The target is a polymerase nucleotidyl transferase domain-containing protein from Nitrososphaerota, or possibly one domain of it. The site is a helical surface together with neighbouring strands and loops, and the binder is a nanobody.

Target sequence: MSRESSFDIYIEEGKRLSYLFRNLRKILQDVKYEINLLLPGSEVYLFGSTAKERYTALSDVDLLVVSDVNDSEKITMVKSTLKRKYIDYPFEFHIVDRSTYERWYKRFLSEDELVKI

Starting nanobody: QVQLQESGGGLVQAGGSLRLSCAASGRISSNLAVGWFRQAPGKEREFVAAILWSSGKTNYADSVKGRFTISRDNAKNTVYLQMNSLKPEDTAVYYCAAKELFSKSGGEDYWGQGTQVTVSS

This is the structural model for those sequences.
Amino acid sequence: MSRESSFDIYIEEGKRLSYLFRNLRKILQDVKYEINLLLPGSEVYLFGSTAKERYTALSDVDLLVVSDVNDSEKITMVKSTLKRKYIDYPFEFHIVDRSTYERWYKRFLSEDELVKI
Amino acid sequence: QVQLQESGGGLVQAGGSLRLSCAASGRISSNLAVGWFRQAPGKEREFVAAILWSSGKTNYADSVKGRFTISRDNAKNTVYLQMNSLKPEDTAVYYCAAKELFSKSGGEDYWGQGTQVTVSS
């Protein structure tokens, strides 16, 4: 069962965000699986307010995807595909290559700022 | 866009100290990371230290920990690298660099033009 319209209706308004955060771990495992179908070998991290468990109704769920692929056209296609598949979720996908991750992102990560999925 | 201008390089004796400055101009976002990288002749550019603009969180290469300190001055939009207990192996061109983390468009790195640091024995 990949998606249900009753699921979307149920989480309307504040209920949608509350349901997402209660089920976040399960939903993110599905997201990780889908990302790896498109970009095999990718690492996926949760960051920002969601990684610190500080949720609001206006919060995005920010995901950092670290891939060995550096083809910008493919990255754009993958990001579009993921946004379409998860259009009812407040996900924001940040796809970076491994050298950029290691040069910048990895240096500022802590256990409460970036959570590996 | 962000522009970076380094200053403060020069010649110094081993054991001495030097302070590099990196003045940032243009649009500075809260997620801007600013760092120092260095390149000795015939070697690859290597990381030295970095600071996240909003939080002030820092990171250092193992080879400089305890000797170098990175800091920022929000009022002057400037990042400093205080280099103490300098060694001949610290000789390199030092580059200031910046990256906007978690940009929706991905963005590119910004680089300064470099400043030479030479440590004589």

Numbering runs sequentially along each chain and follows no antibody scheme, and all mutations are in the nanobody. Every structure and effect described here is a computational prediction, with no binding measurements behind it.

Asp109Tyr, in CDR3, is predicted to be severely damaging. The aspartate forms a salt bridge with target Arg103 and both hydrogen-bonds to and lies against target Trp104. The variant cannot be placed reliably on the target, plausibly because tyrosine replaces a compact negative charge with a bulky neutral ring.

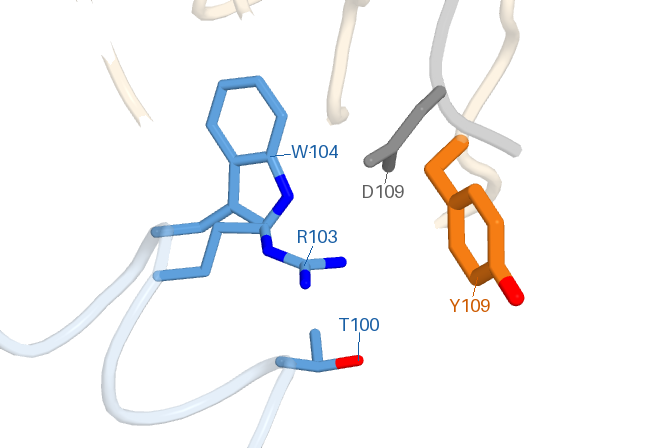
Asp109Tyr, with the old side chain in gray, the new one in orange and target Thr100, Arg103 and Trp104 in blue. Throughout, dashed lines are the polar contacts of just the one model drawn; some don't hold up in repeat predictions, and the text doesn't count them.

Asn59Gly + Ala97Lys scores far below the starting design. Asn59 in CDR2 hydrogen-bonds to the backbone of target Arg107, and Ala97 in CDR3 sits against target Trp104. No dependable binding mode emerges. Removing the amide or forcing a long, charged chain into alanine's space could each be responsible.

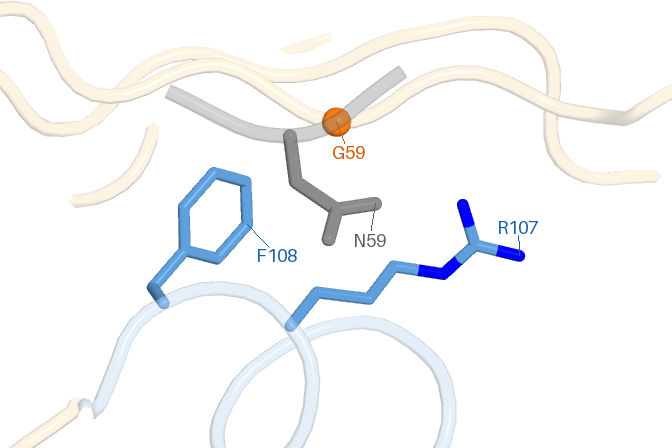
Asn59Gly beside target Arg107 and Phe108.

Phe102Leu, in CDR3, is predicted to be tolerated. The phenylalanine contacts target Phe47, Leu64, His94 and Tyr105, with a backbone hydrogen bond to Tyr105. Leucine keeps Phe47 and His94 and adds target Asp62, while binder Leu101 takes over the hydrogen bond and also reaches target Phe47. The loop appears able to adjust to a smaller hydrophobe, but without gain, so phenylalanine stays.

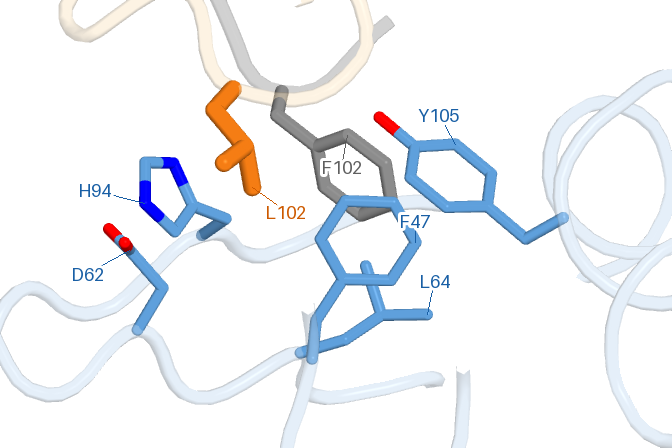
Phe102Leu among target Phe47, Asp62, Leu64, His94 and Tyr105.

With Phe102Ser + Asp109Leu, the modelled interaction gets much weaker, and the nanobody's placement becomes uncertain. Serine offers little to the largely hydrophobic patch around target Phe47, and leucine cannot pair with target Arg103. Either loss may suffice.

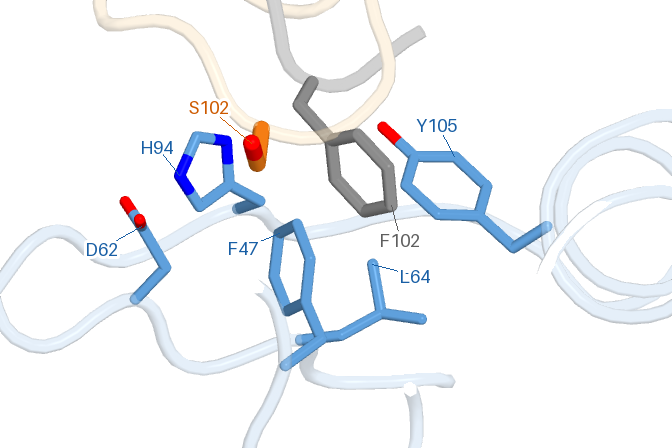
Phe102Ser with target Phe47, Asp62, Leu64, His94 and Tyr105.

Leu52Phe + Leu101Ile scores level with the starting design and is not retained. Position 52 in CDR2 keeps its contact with target Phe108, Ile101 extends from target Tyr105 to Trp104 and Phe108, and binder Phe102 reaches target Leu109. These gains may be offset, since binder Asn59 loses its hydrogen bond and binder Asp109 no longer rests against Trp104.

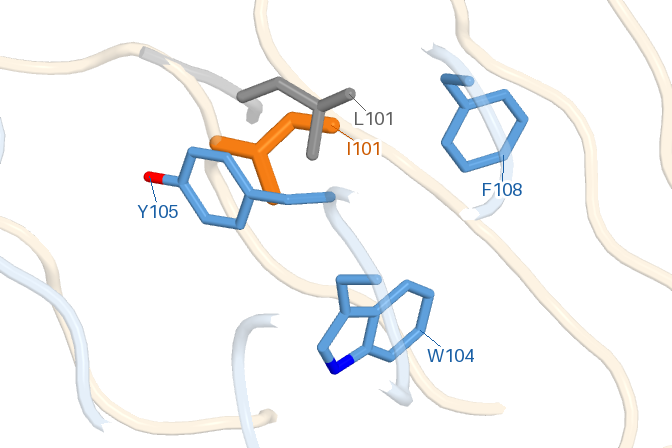
Leu101Ile against target Trp104, Tyr105 and Phe108.

Val34Met, in CDR1, makes no appreciable difference in silico. Valine only grazes target Trp104 and methionine has no persistent contact, suggesting a minor role at the interface.

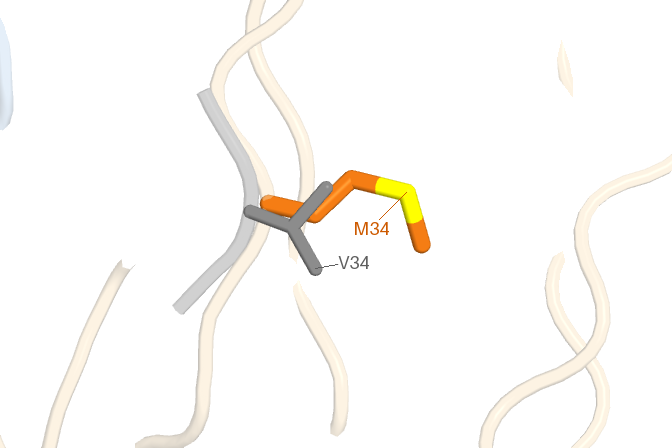
Val34Met, with no target residue near enough to be drawn.

Lys57Leu, in CDR2, is predicted to be tolerated. Leucine preserves the contact with target Phe108 but gives up lysine's hydrogen bond to that residue's backbone and its salt bridge with target Glu113. These polar links seem dispensable, although removing them brings no benefit and lysine is kept.

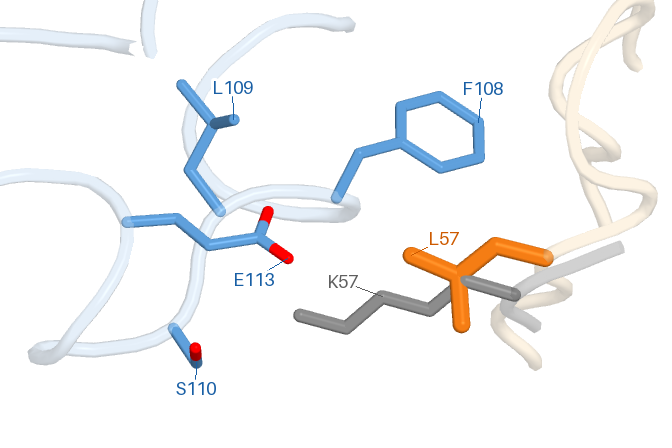
Lys57Leu near target Phe108, Leu109, Ser110 and Glu113.

Asn59Trp + Leu101Met underperforms the starting design in silico. Tryptophan leaves target Arg107 for Phe108, which binder Leu52 no longer touches. Met101 spreads across target Trp104, Tyr105 and Phe108 and takes over the backbone hydrogen bond to Tyr105, as binder Phe102 loses touch with that residue. Binder Ser103 gains a backbone hydrogen bond to target His94, and binder Lys104 a salt bridge with target Asp60. The new contacts apparently fail to make up for those displaced, though neither mutation can be singled out.

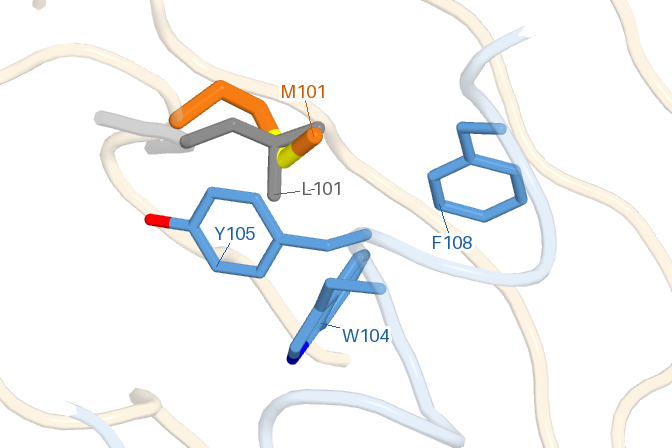
Leu101Met against target Trp104, Tyr105 and Phe108.

Lys99Asn, in CDR3, is predicted to be advantageous and gives the best design so far. Both side chains lie against target Trp104, and the only added contact is between binder Phe102 and target Leu109. That contact also appeared with Leu52Phe + Leu101Ile, without benefit, so it explains little. A shorter, neutral amide may simply fit better beside the tryptophan.

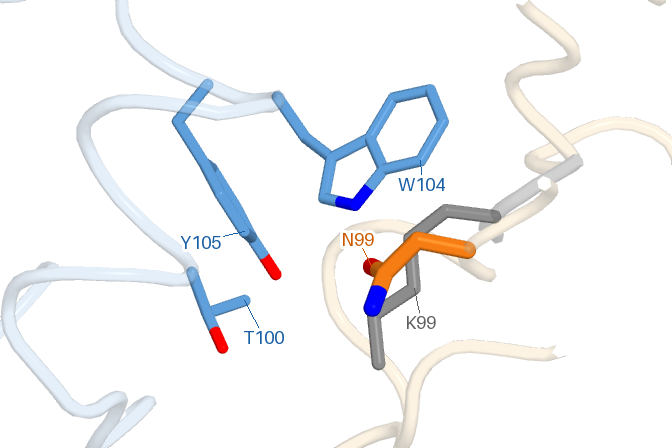
Lys99Asn beside target Thr100, Trp104 and Tyr105.

Ala33Thr + Gly107Pro, added to Lys99Asn, outperforms it in silico, and all three mutations are carried forward. Thr33 in CDR1 keeps alanine's contacts with target Trp104 and Phe108. In CDR3, proline brushes target Ile95, Val96 and Thr100, where glycine made no lasting contact. Binder Lys104 trades a backbone hydrogen bond to target Lys79 for a salt bridge with target Asp60, and binder Lys57 releases target Glu113. Threonine may fill space better and proline may stiffen the loop, but their contributions cannot be separated.

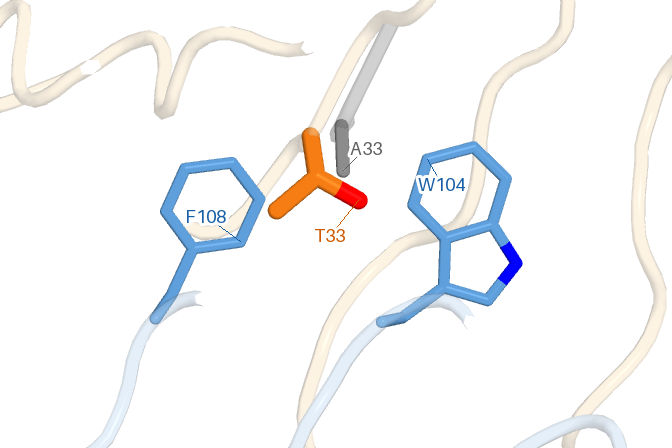
Ala33Thr against target Trp104 and Phe108.

Leu52Phe + Asp109Asn scores far below the best design so far. Asparagine hydrogen-bonds to target Thr100 and Trp104 but lacks the salt bridge with target Arg103. Phe52 touches target Tyr55 as well as Phe108, and binder Lys57 comes near the like-charged target Arg54. In CDR3, Phe102 loses target Leu64 and His94 while gaining Tyr55, and Lys104 loses target Asp60. Because Leu52Phe was tolerated in another combination, the missing negative charge is the likelier cause.

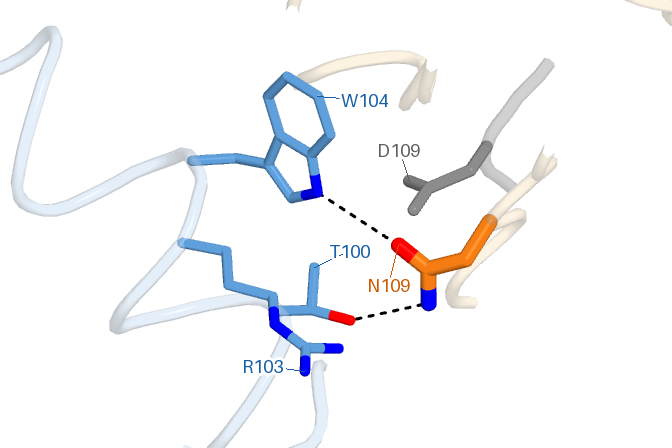
Asp109Asn with target Thr100, Arg103 and Trp104.

The modelled interaction gets weaker with Asn59Tyr. Tyrosine still lies against target Arg107 but makes no hydrogen bond to its backbone. That bond was lost at no net cost with Leu52Phe + Leu101Ile, so the ring's bulk may also matter, consistent with the tryptophan variant.

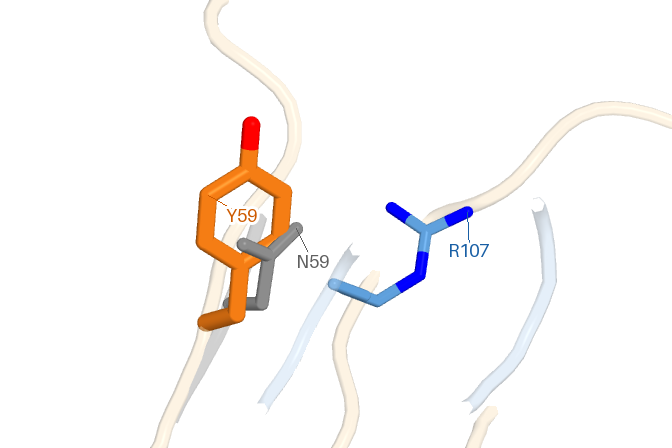
Asn59Tyr beside target Arg107.

Ser29Ala, in CDR1, scores on a par with the best design so far. Neither residue engages the target consistently, so the hydroxyl probably contributes little. Serine is kept.

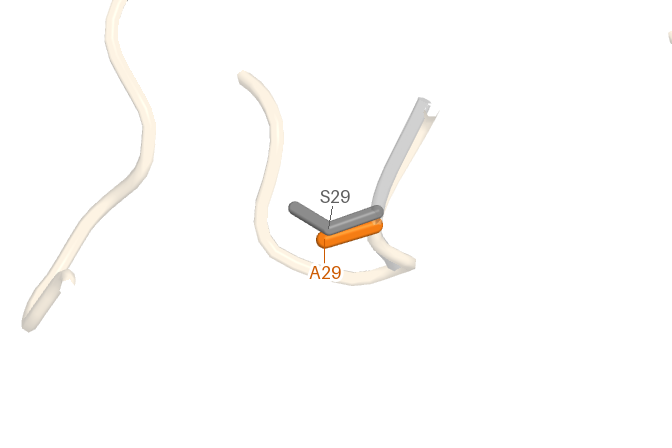
Ser29Ala, with no target residue close enough to be shown.

Val34Ile is predicted to be tolerated but is not adopted. Like valine, isoleucine only skims target Trp104. Added contacts of binder Asn59 with target Phe108, and of binder Leu101 with target Leu109, bring no clear advantage.

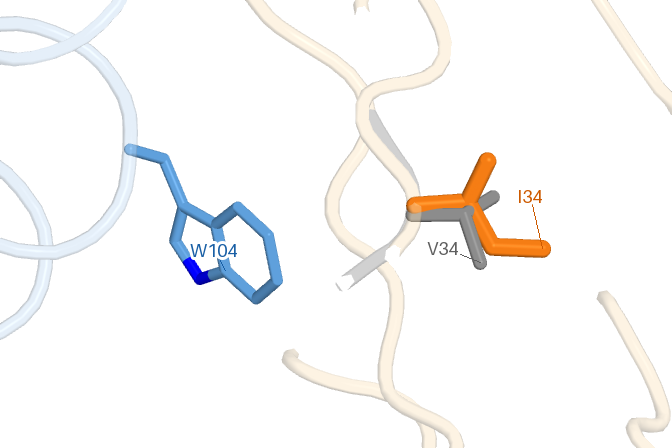
Val34Ile near target Trp104.

Leu52Met + Asn99Ala strongly underperforms the best design so far in silico. Met52 still contacts target Phe108 and Ala99 still contacts target Trp104, but the surrounding interface shifts. Binder Phe102 loses target Leu64 and His94, and binder Lys104 returns from target Asp60 to Lys79. Binder Lys57 regains target Glu113, and binder Asn59 reaches Phe108. Asparagine may help position CDR3 in a way alanine cannot, although methionine could share the responsibility.

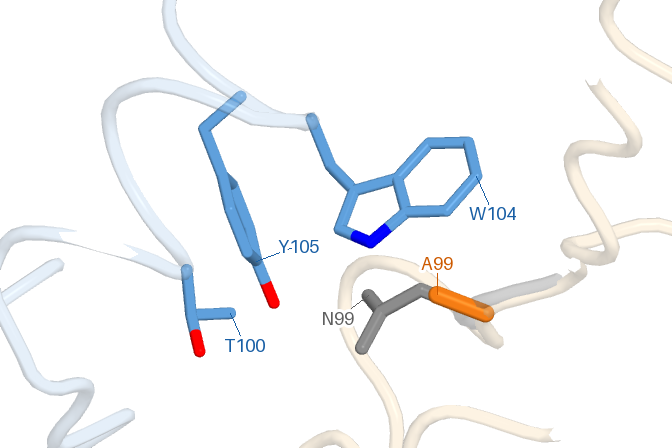
Asn99Ala beside target Thr100, Trp104 and Tyr105.

Ser54Gly, in CDR2, leaves the modelled interaction essentially unchanged. The position has no sustained target contact with either residue, and serine remains.

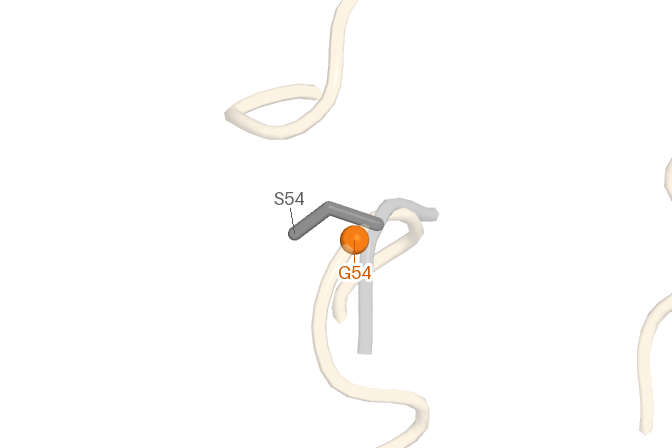
Ser54Gly, with no target residue within drawing range.

The best design overall carries Ala33Thr + Lys99Asn + Gly107Pro. It scores far above the starting nanobody, and its predicted interface is moderately confident.

Final nanobody: QVQLQESGGGLVQAGGSLRLSCAASGRISSNLTVGWFRQAPGKEREFVAAILWSSGKTNYADSVKGRFTISRDNAKNTVYLQMNSLKPEDTAVYYCAANELFSKSGPEDYWGQGTQVTVSS

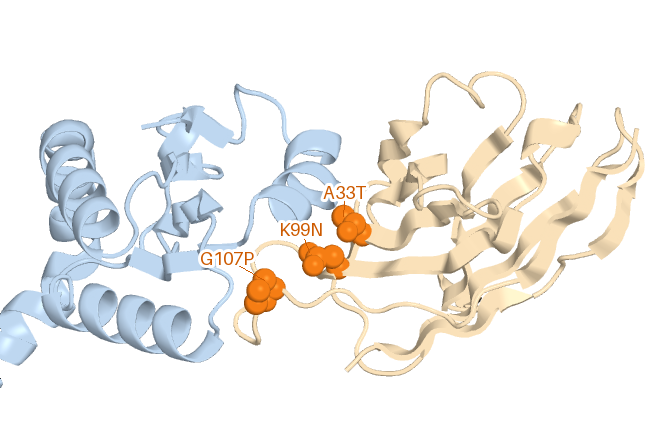
The final complex, with the target in pale blue, the nanobody in pale orange and the side chains that differ from the start as orange spheres.

The predictions favor a binder that closely covers target Trp104, Tyr105 and Phe108. Compact residues at binder positions 33, 50, 97 and 99 and hydrophobic ones at 52 and 101 serve this surface, while framework Phe37 and Phe47 lie against target Arg103 and Arg107, respectively. Asparagine is preferred to lysine at 99, and Thr33 and Pro107 are favored as a pair. Position 102 suits phenylalanine or leucine, directed toward target Phe47 and His94.

Among the binder's polar residues, the predictions favor Asp109 opposite target Arg103 and Trp104, and Asn59 at the backbone of target Arg107. Binder positions 29, 34, 54 and 57 accept the substitutions tried without gain. The changes to avoid are neutral residues at 109, aromatic rings at 59 and, more tentatively, combinations that draw binder Phe102 away from target Leu64 and His94.